Student: Which surface does this nanobody cover on its target, a YraN family protein from Actinomycetaceae?

The target is: MSVNITTDTTQKIGRNGEAAAARFLEQRGYAIVAANWRNGRDGEIDLIATIDDLIVFVEVKTRRRIGAHGALEAVSPLKLARMQRVALAWLAHAGELSARYRFDVIGVHVAPGLEPAFAWLQDVAQ

The starting binder is: QVQLQESGGGLVQAGGSLRLSCAASGSISSISSMGWYRQAPGKQREFVAISAGSRTIYAGSVKGRFTISRDNAKNTVYLQMNSLEPEDTAVYYCNVRNAIEQYWGQGTQVTVSA

Here is the predicted structure of the unmutated complex.
Amino acid sequence: MSVNITTDTTQKIGRNGEAAAARFLEQRGYAIVAANWRNGRDGEIDLIATIDDLIVFVEVKTRRRIGAHGALEAVSPLKLARMQRVALAWLAHAGELSARYRFDVIGVHVAPGLEPAFAWLQDVAQ
Amino acid sequence: QVQLQESGGGLVQAGGSLRLSCAASGSISSISSMGWYRQAPGKQREFVAISAGSRTIYAGSVKGRFTISRDNAKNTVYLQMNSLEPEDTAVYYCNVRNAIEQYWGQGTQVTVSA
Repeated sequence: MSVNITTDTTQKIGRNGEAAAARFLEQRGYAIVAANWRNGRDGEIDLIATIDDLIVFVEVKTRRRIGAHGALEAVSPLKLARMQRVALAWLAHAGELSARYRFDVIGVHVAPGLEPAFAWLQDVAQ
Repeated sequence: QVQLQESGGGLVQAGGSLRLSCAASGSISSISSMGWYRQAPGKQREFVAISAGSRTIYAGSVKGRFTISRDNAKNTVYLQMNSLEPEDTAVYYCNVRNAIEQYWGQGTQVTVSA
């Protein structure tokens, strides 16, 4: 007789778009280090991933409706500044302030019955 | 469903060592990273060491004293903790994740006395 494990022992990675973006990165050789990492009230980074000697901080933008425009918009300067503060806090906590790092945006278009579609802007902070 | 079994915690004097281990069992389609987090009383849970792909990431406060290693064939992660200090006192949690799911162990207490 098996006992089913309740949700108390499993924490599903939350939103469909974030999980899809994480799988998209894994399929391309990235490893997921963390998701939804918060630094107090400064905000959170949706995904932190690594490949080789690079740490990548990712903002995930999920769209649930199929639109005429699949274009991915970059994050606003205010949002980017918040992302940079949170990322620097993570790097400091990890003792990785001298690491190579990058900020990316991944757009995910999700719709019932369709495979997710992706748009990927790399190195948006320059 | 995945079960994480942690072991190796306990009481140790400052300067001492402990080795934690965590074995993952059950149906795991893939593992992106395995790691250790800790939570001291009244504080938020924070990462200690993460093994992700070919990279190992340590919290700055433990770098040089702690070593994470993993045995992918056994889906087991270890944390060797040397030169322990009273501020290392916390409940230590094993974490295993992929793109879809993450799992936490029940936690194991580590107490470092002066």

Tutor: It covers a strand and the neighbouring helices and loops. CDR1 and CDR2 meet the strand around target Val33, CDR3 reaches the helix bearing target Arg23, and framework Phe47 lies against target Trp90, His93 and Ala94. All structures and outcomes here are computed, so they would need testing by experiment.

Student: Take the best design so far as the reference, beginning with this one. Mutations are always in the binder. What about Ile50 to Phe, Ala52 to Leu and Tyr103 to Ile?

Tutor: Ile50 rests on target Val33, Ala52 grazes the same strand, and Tyr103 meets target Thr10. Computed binding goes down sharply. No reliable pose emerges, perhaps because larger side chains crowd the strand.

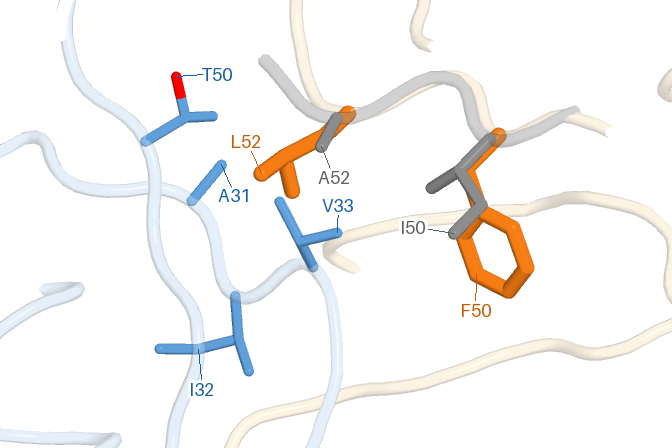
Ala52 to Leu and Ile50 to Phe overlaid on the reference pose near target Ile32 and Val33, with old side chains gray, new ones orange and target residues blue. Throughout, dashed lines are the polar contacts of just the one model drawn; the description keeps to bonds found in a majority of the models.

Student: And Ser32 to Trp with Ala99 to Val?

Tutor: Ser32 hydrogen-bonds to target Glu26 and the backbone of target Ile32, while Ala99 sits against target Ala22, Arg23 and Glu26. The pair is predicted to weaken binding greatly. The binder's placement is uncertain, but tryptophan probably cannot replace serine's small hydroxyl.

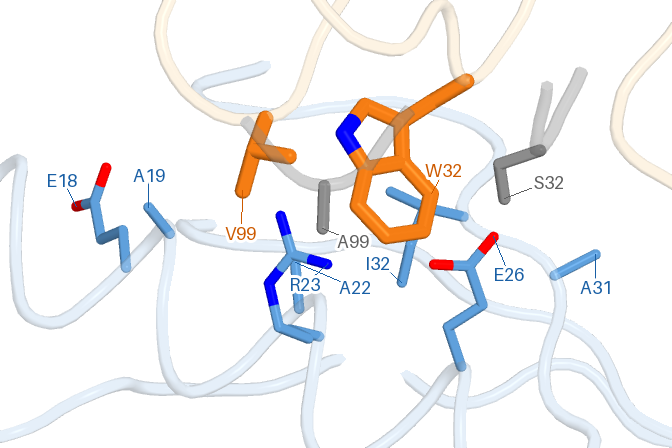
Ala99 to Val and Ser32 to Trp, near target Arg23, Glu26 and Ile32.

Student: What of Gly53 to Ala, Ala99 to Met and Tyr103 to Phe?

Tutor: Gly53 brushes target Ala31, Ala99 lies on the target helix, and Tyr103 touches target Thr10. By the model, this design is far less likely to bind and has no dependable pose. Methionine may be too long beside the helix.

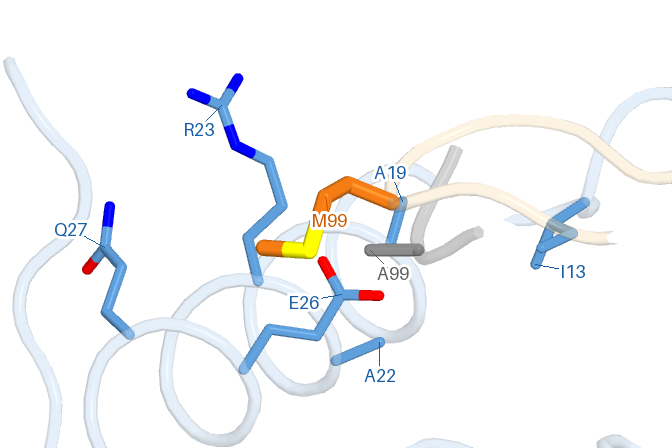
Ala99 to Met overlaid on the reference pose, near target Ala22, Arg23 and Glu26.

Student: How about Arg55 to Lys, Arg97 to Ala and Glu101 to Asp?

Tutor: Arg55 forms a salt bridge with target Glu96, Glu101 forms one with target Lys12, and Arg97 leans on target Ala34. These mutations are expected to hurt badly. New contacts are unclear, though keeping a charge need not preserve a salt bridge's reach.

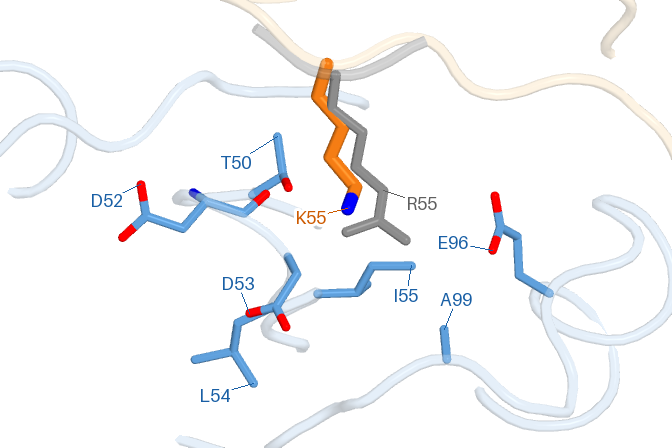
Arg55 to Lys overlaid on the reference pose, near target Asp53 and Glu96.

Student: Gly53 to Ser, Ile57 to Ala and Asn98 to Gly?

Tutor: Ile57 contacts target Val33 and Trp90, while the other two only skim the target. Computed binding falls steeply, leaving no trustworthy pose. Shrinking Ile57 plausibly removes useful hydrophobic packing.

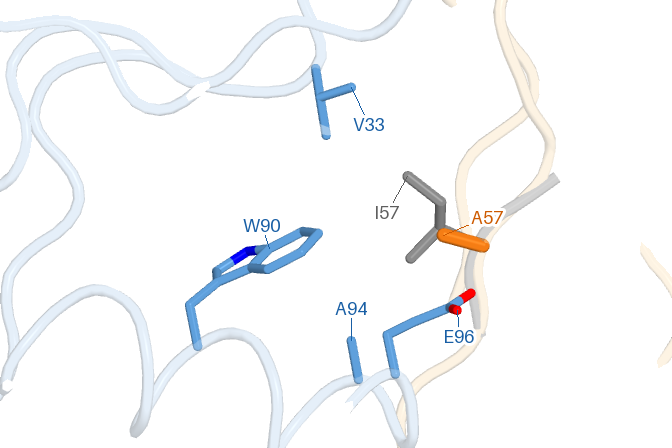
Ile57 to Ala overlaid on the reference pose, near target Val33 and Trp90.

Student: What about Tyr58 to Ala with Arg97 to Met?

Tutor: Tyr58 lightly touches target His93, Ala94 and Gly95, and Arg97 lies on target Ala34. The pair is predicted to strengthen binding, and this becomes the reference. Met97 keeps the Ala34 contact. Binder Ile57 gains target Ala94 and Glu96, and binder Ile100 gains target Glu18, although binder Gly60 loses its backbone hydrogen bond to target His93 and binder Ala99 leaves target Ala22. An uncharged side chain may suit the nonpolar target Ala34 better, but neither mutation is tested alone.

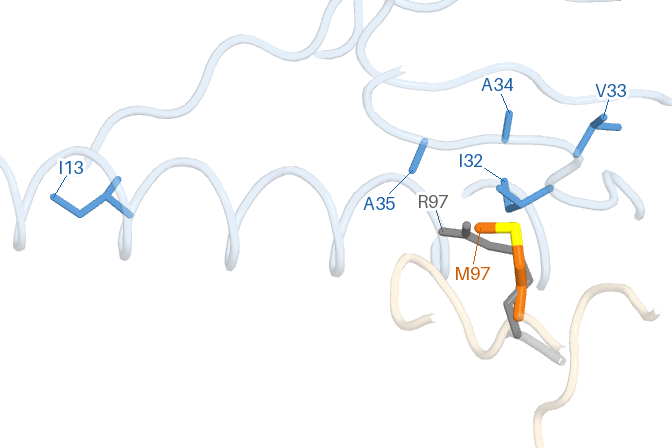
Arg97 to Met, near target Val33, Ala34 and Ala35.

Student: And Ala52 to Leu with Gly53 to Arg?

Tutor: Both small residues just reach the target strand around Ala31. This design is predicted to bind much more weakly. It has no clear pose, but light contact may not mean spare room.

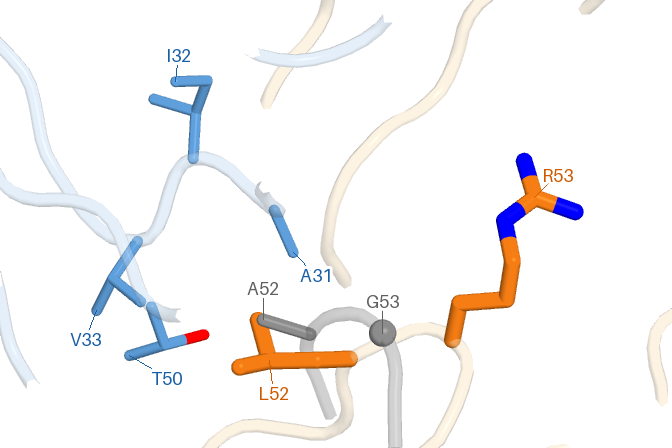
Ala52 to Leu and Gly53 to Arg, near target Ala31, Val33 and Thr50.

Student: What of Ile50 to Leu with Ile100 to Ala?

Tutor: Ile50 touches target Val33, and Ile100 covers target Glu18, Ala19 and Ala35. Computed binding drops a long way. Leu50 still meets Val33, but Ala100 reaches only target Ala19 and Ala22. Binder Met97 loses target Ala34, while binder Arg55 gains a hydrogen bond to target Thr50. Alanine probably underfills the space between helix and strand, though leucine's different shape could also matter.

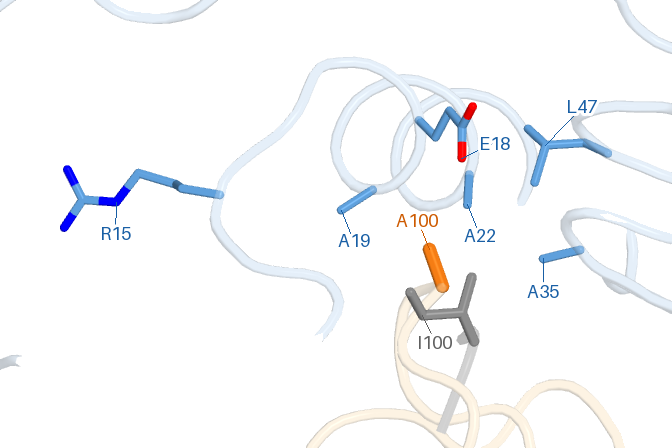
Ile100 to Ala, near target Glu18, Ala19, Ala22 and Ala35.

Student: Ser33 to Phe, Ala58 to Leu and Ile100 to Tyr?

Tutor: Ser33 hydrogen-bonds to the backbone of target Ile32, Ala58 grazes target Ala94 and Gly95, and Ile100 spans target Ala19 and Ala35. The model makes binding far less likely, with no settled pose. Either aromatic ring might be too bulky.

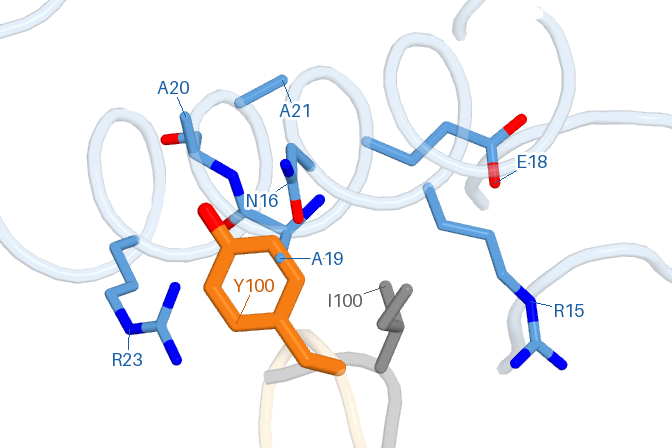
Ile100 to Tyr overlaid on the reference pose, near target Glu18 and Ala19.

Student: How about Ser32 to Ile, Ser33 to Gln and Ile50 to Val?

Tutor: Both serines hydrogen-bond to the backbone of target Ile32, next to Ile50 on target Val33. The combination is expected to hurt severely. Its contacts are uncertain, but the exposed backbone may favor small polar partners.

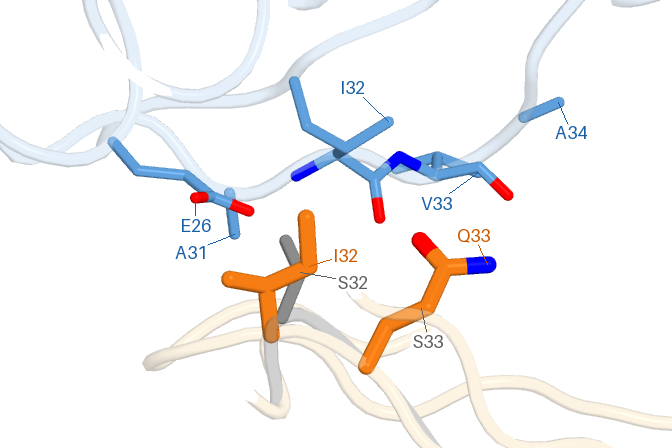
Ser32 to Ile and Ser33 to Gln overlaid on the reference pose, near target Glu26 and Ile32.

Student: And Ile50 to Gly with Ala99 to Val?

Tutor: Ile50 covers target Val33, and Ala99 now rests on target Arg23. Computed binding goes far down, without a credible pose. Glycine offers no side chain for packing, and valine may crowd the helix.

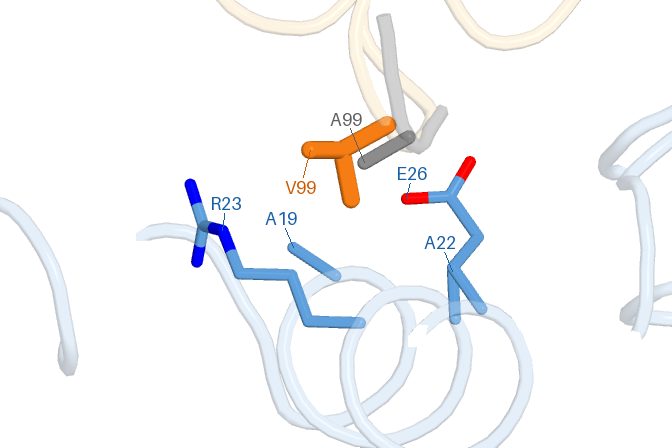
Ala99 to Val, near target Ala19, Ala22 and Arg23.

Student: What about Ala52 to Ile, Arg55 to Lys and Ala99 to Gly?

Tutor: Ala52 skims the target strand, and Ala99 touches target Arg23. Arg55 pairs with target Glu96 and hydrogen-bonds to the backbones of target Asp52 and Asp53. Much weaker binding is predicted. The pose is unresolved, but lysine may be unable to serve as many partners as arginine's broad guanidinium group.

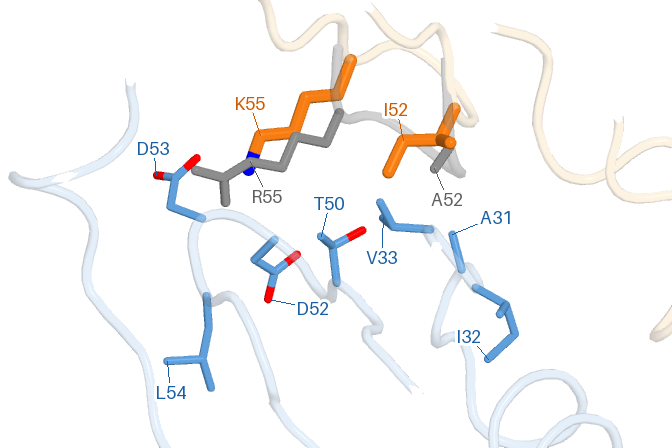
Arg55 to Lys and Ala52 to Ile, near target Val33, Asp52 and Asp53.

Student: Arg55 to Ile with Met97 to Tyr?

Tutor: Besides its polar contacts, Arg55 lies along target Thr50, Asp53 and Ile55, while Met97 meets target Ala34. This is predicted to weaken binding greatly. No pose is dependable, though losing the salt bridge is a likely cost.

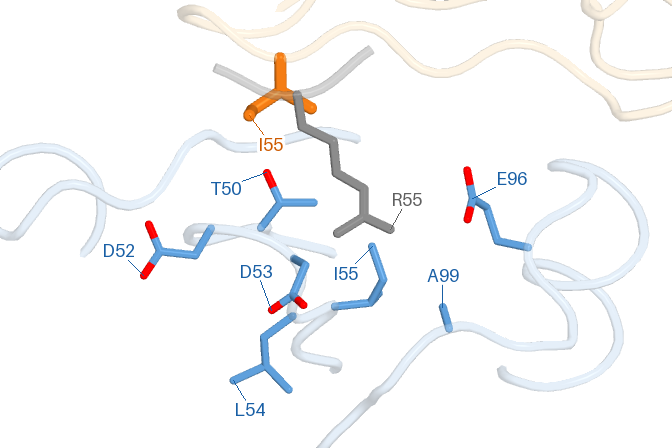
Arg55 to Ile, near target Thr50, Asp53 and Glu96.

Student: What of Ile50 to Trp, Arg55 to Asn and Ile100 to Ser?

Tutor: Their target partners include Val33, Glu96 and Ala19, respectively. By the model, this design is much less likely to bind and cannot be placed reliably. Added bulk, lost charge and lost hydrophobic packing could each contribute.

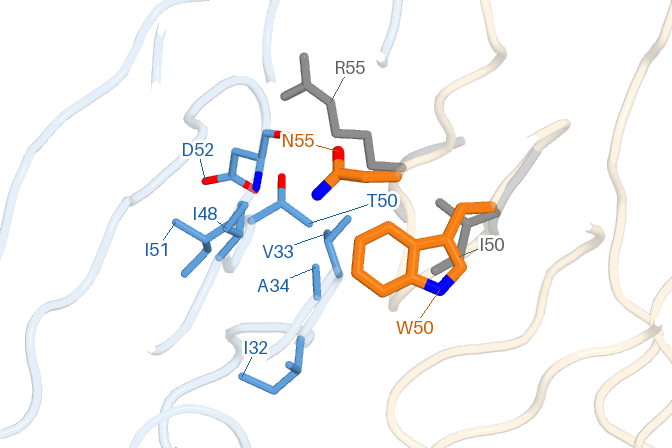
Arg55 to Asn and Ile50 to Trp overlaid on the reference pose, near target Val33, Thr50 and Asp52.

Student: How about Ala58 to Ile, Met97 to Leu and Ile100 to Val?

Tutor: Ala58 brushes target Ala94 and Gly95, Met97 touches target Ala34, and Ile100 covers target Glu18, Ala19 and Ala35. Computed binding goes up, making this the reference. Leu97 reaches both target Ala34 and Ala35, Val100 keeps isoleucine's partners, and Ile58 only grazes target Ala94. Binder Ser32 loses its hydrogen bond to target Ile32. Leucine's wider coverage of the strand may explain the gain, but the three effects cannot be separated.

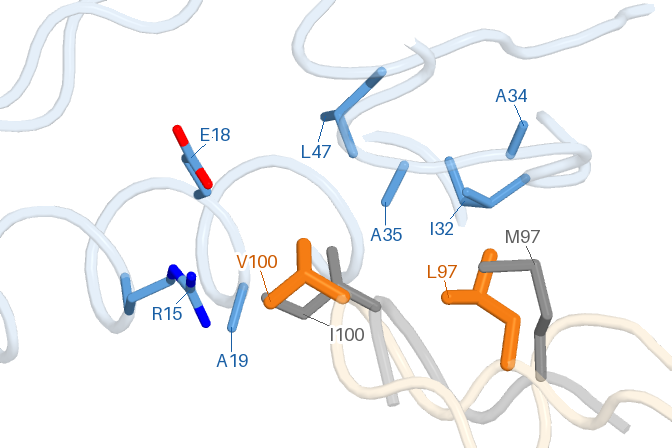
Ile100 to Val and Met97 to Leu, near target Ala19, Ala34 and Ala35.

Student: And Ser33 to Trp with Leu97 to Ile?

Tutor: Ser33 now just skims target Ile32 and Val33, while Leu97 covers target Ala34 and Ala35. The pair is expected to hurt heavily. Without a reliable pose, tryptophan's bulk and isoleucine's branching near the backbone both remain possible causes.

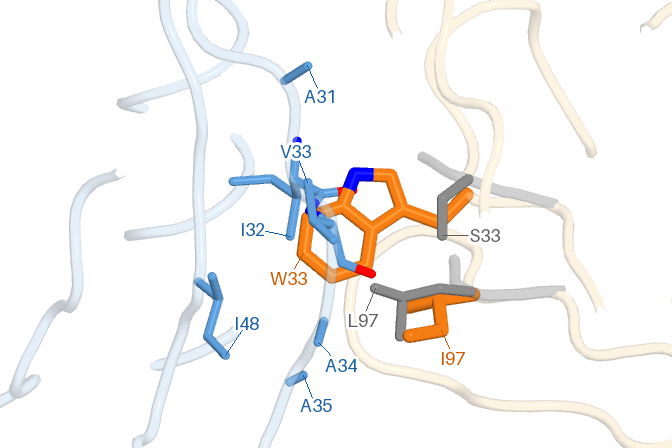
Ser33 to Trp and Leu97 to Ile overlaid on the reference pose, near target Ile32 through Ala35.

Student: What about Ala59 to Ser with Val100 to Glu?

Tutor: Ala59 rests on target His93, and Val100 on target Glu18, Ala19 and Ala35. This design is predicted to bind far more weakly. Ser59 adds a hydrogen bond to His93, but the pose shifts: Glu100 lies against target Arg23 instead, and binder Lys63 loses its hydrogen bond to target Gly95. A negative charge probably fits poorly among alanines and beside target Glu18.

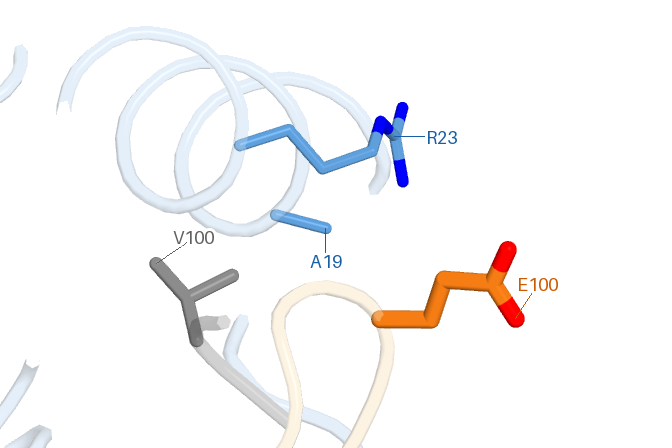
Val100 to Glu, with the reference binder overlaid on the new pose, near target Ala19 and Arg23.

Student: Which design is best overall?

Tutor: The one carrying Tyr58 to Ile, Arg97 to Leu and Ile100 to Val, which is predicted to bind much more tightly than the start, with a confidently modelled interface.

Its sequence is: QVQLQESGGGLVQAGGSLRLSCAASGSISSISSMGWYRQAPGKQREFVAISAGSRTIIAGSVKGRFTISRDNAKNTVYLQMNSLEPEDTAVYYCNVLNAVEQYWGQGTQVTVSA

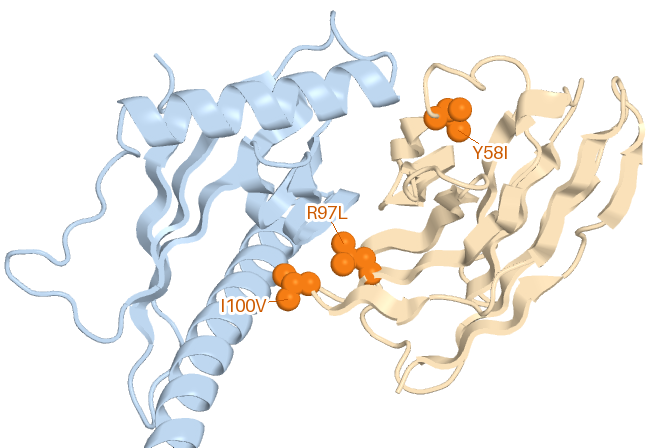
The whole final complex, with the target pale blue, the binder pale orange and side chains that differ from the start as orange spheres.

Student: So what does this target want from a binder?

Tutor: The predictions favor medium-sized hydrophobic side chains in CDR3, with Leu97 on target Ala34 and Ala35, and Val100 between that strand and target Ala19. They retain binder Ile50 on target Val33, binder Phe47 and Ile57 around target Trp90, and the positive charges of binder Arg55 and Lys63 beside target Glu96. Binder Ser32 supplies hydrogen bonds to target Arg23 and Glu26, while binder position 58 makes little contact.

They disfavor bulk at binder positions 32, 33, 52, 53 and 99, replacing Ile50 or Arg55, and a tiny, polar or aromatic residue at 100. Since every mutation comes with others, these preferences are inferences from combinations.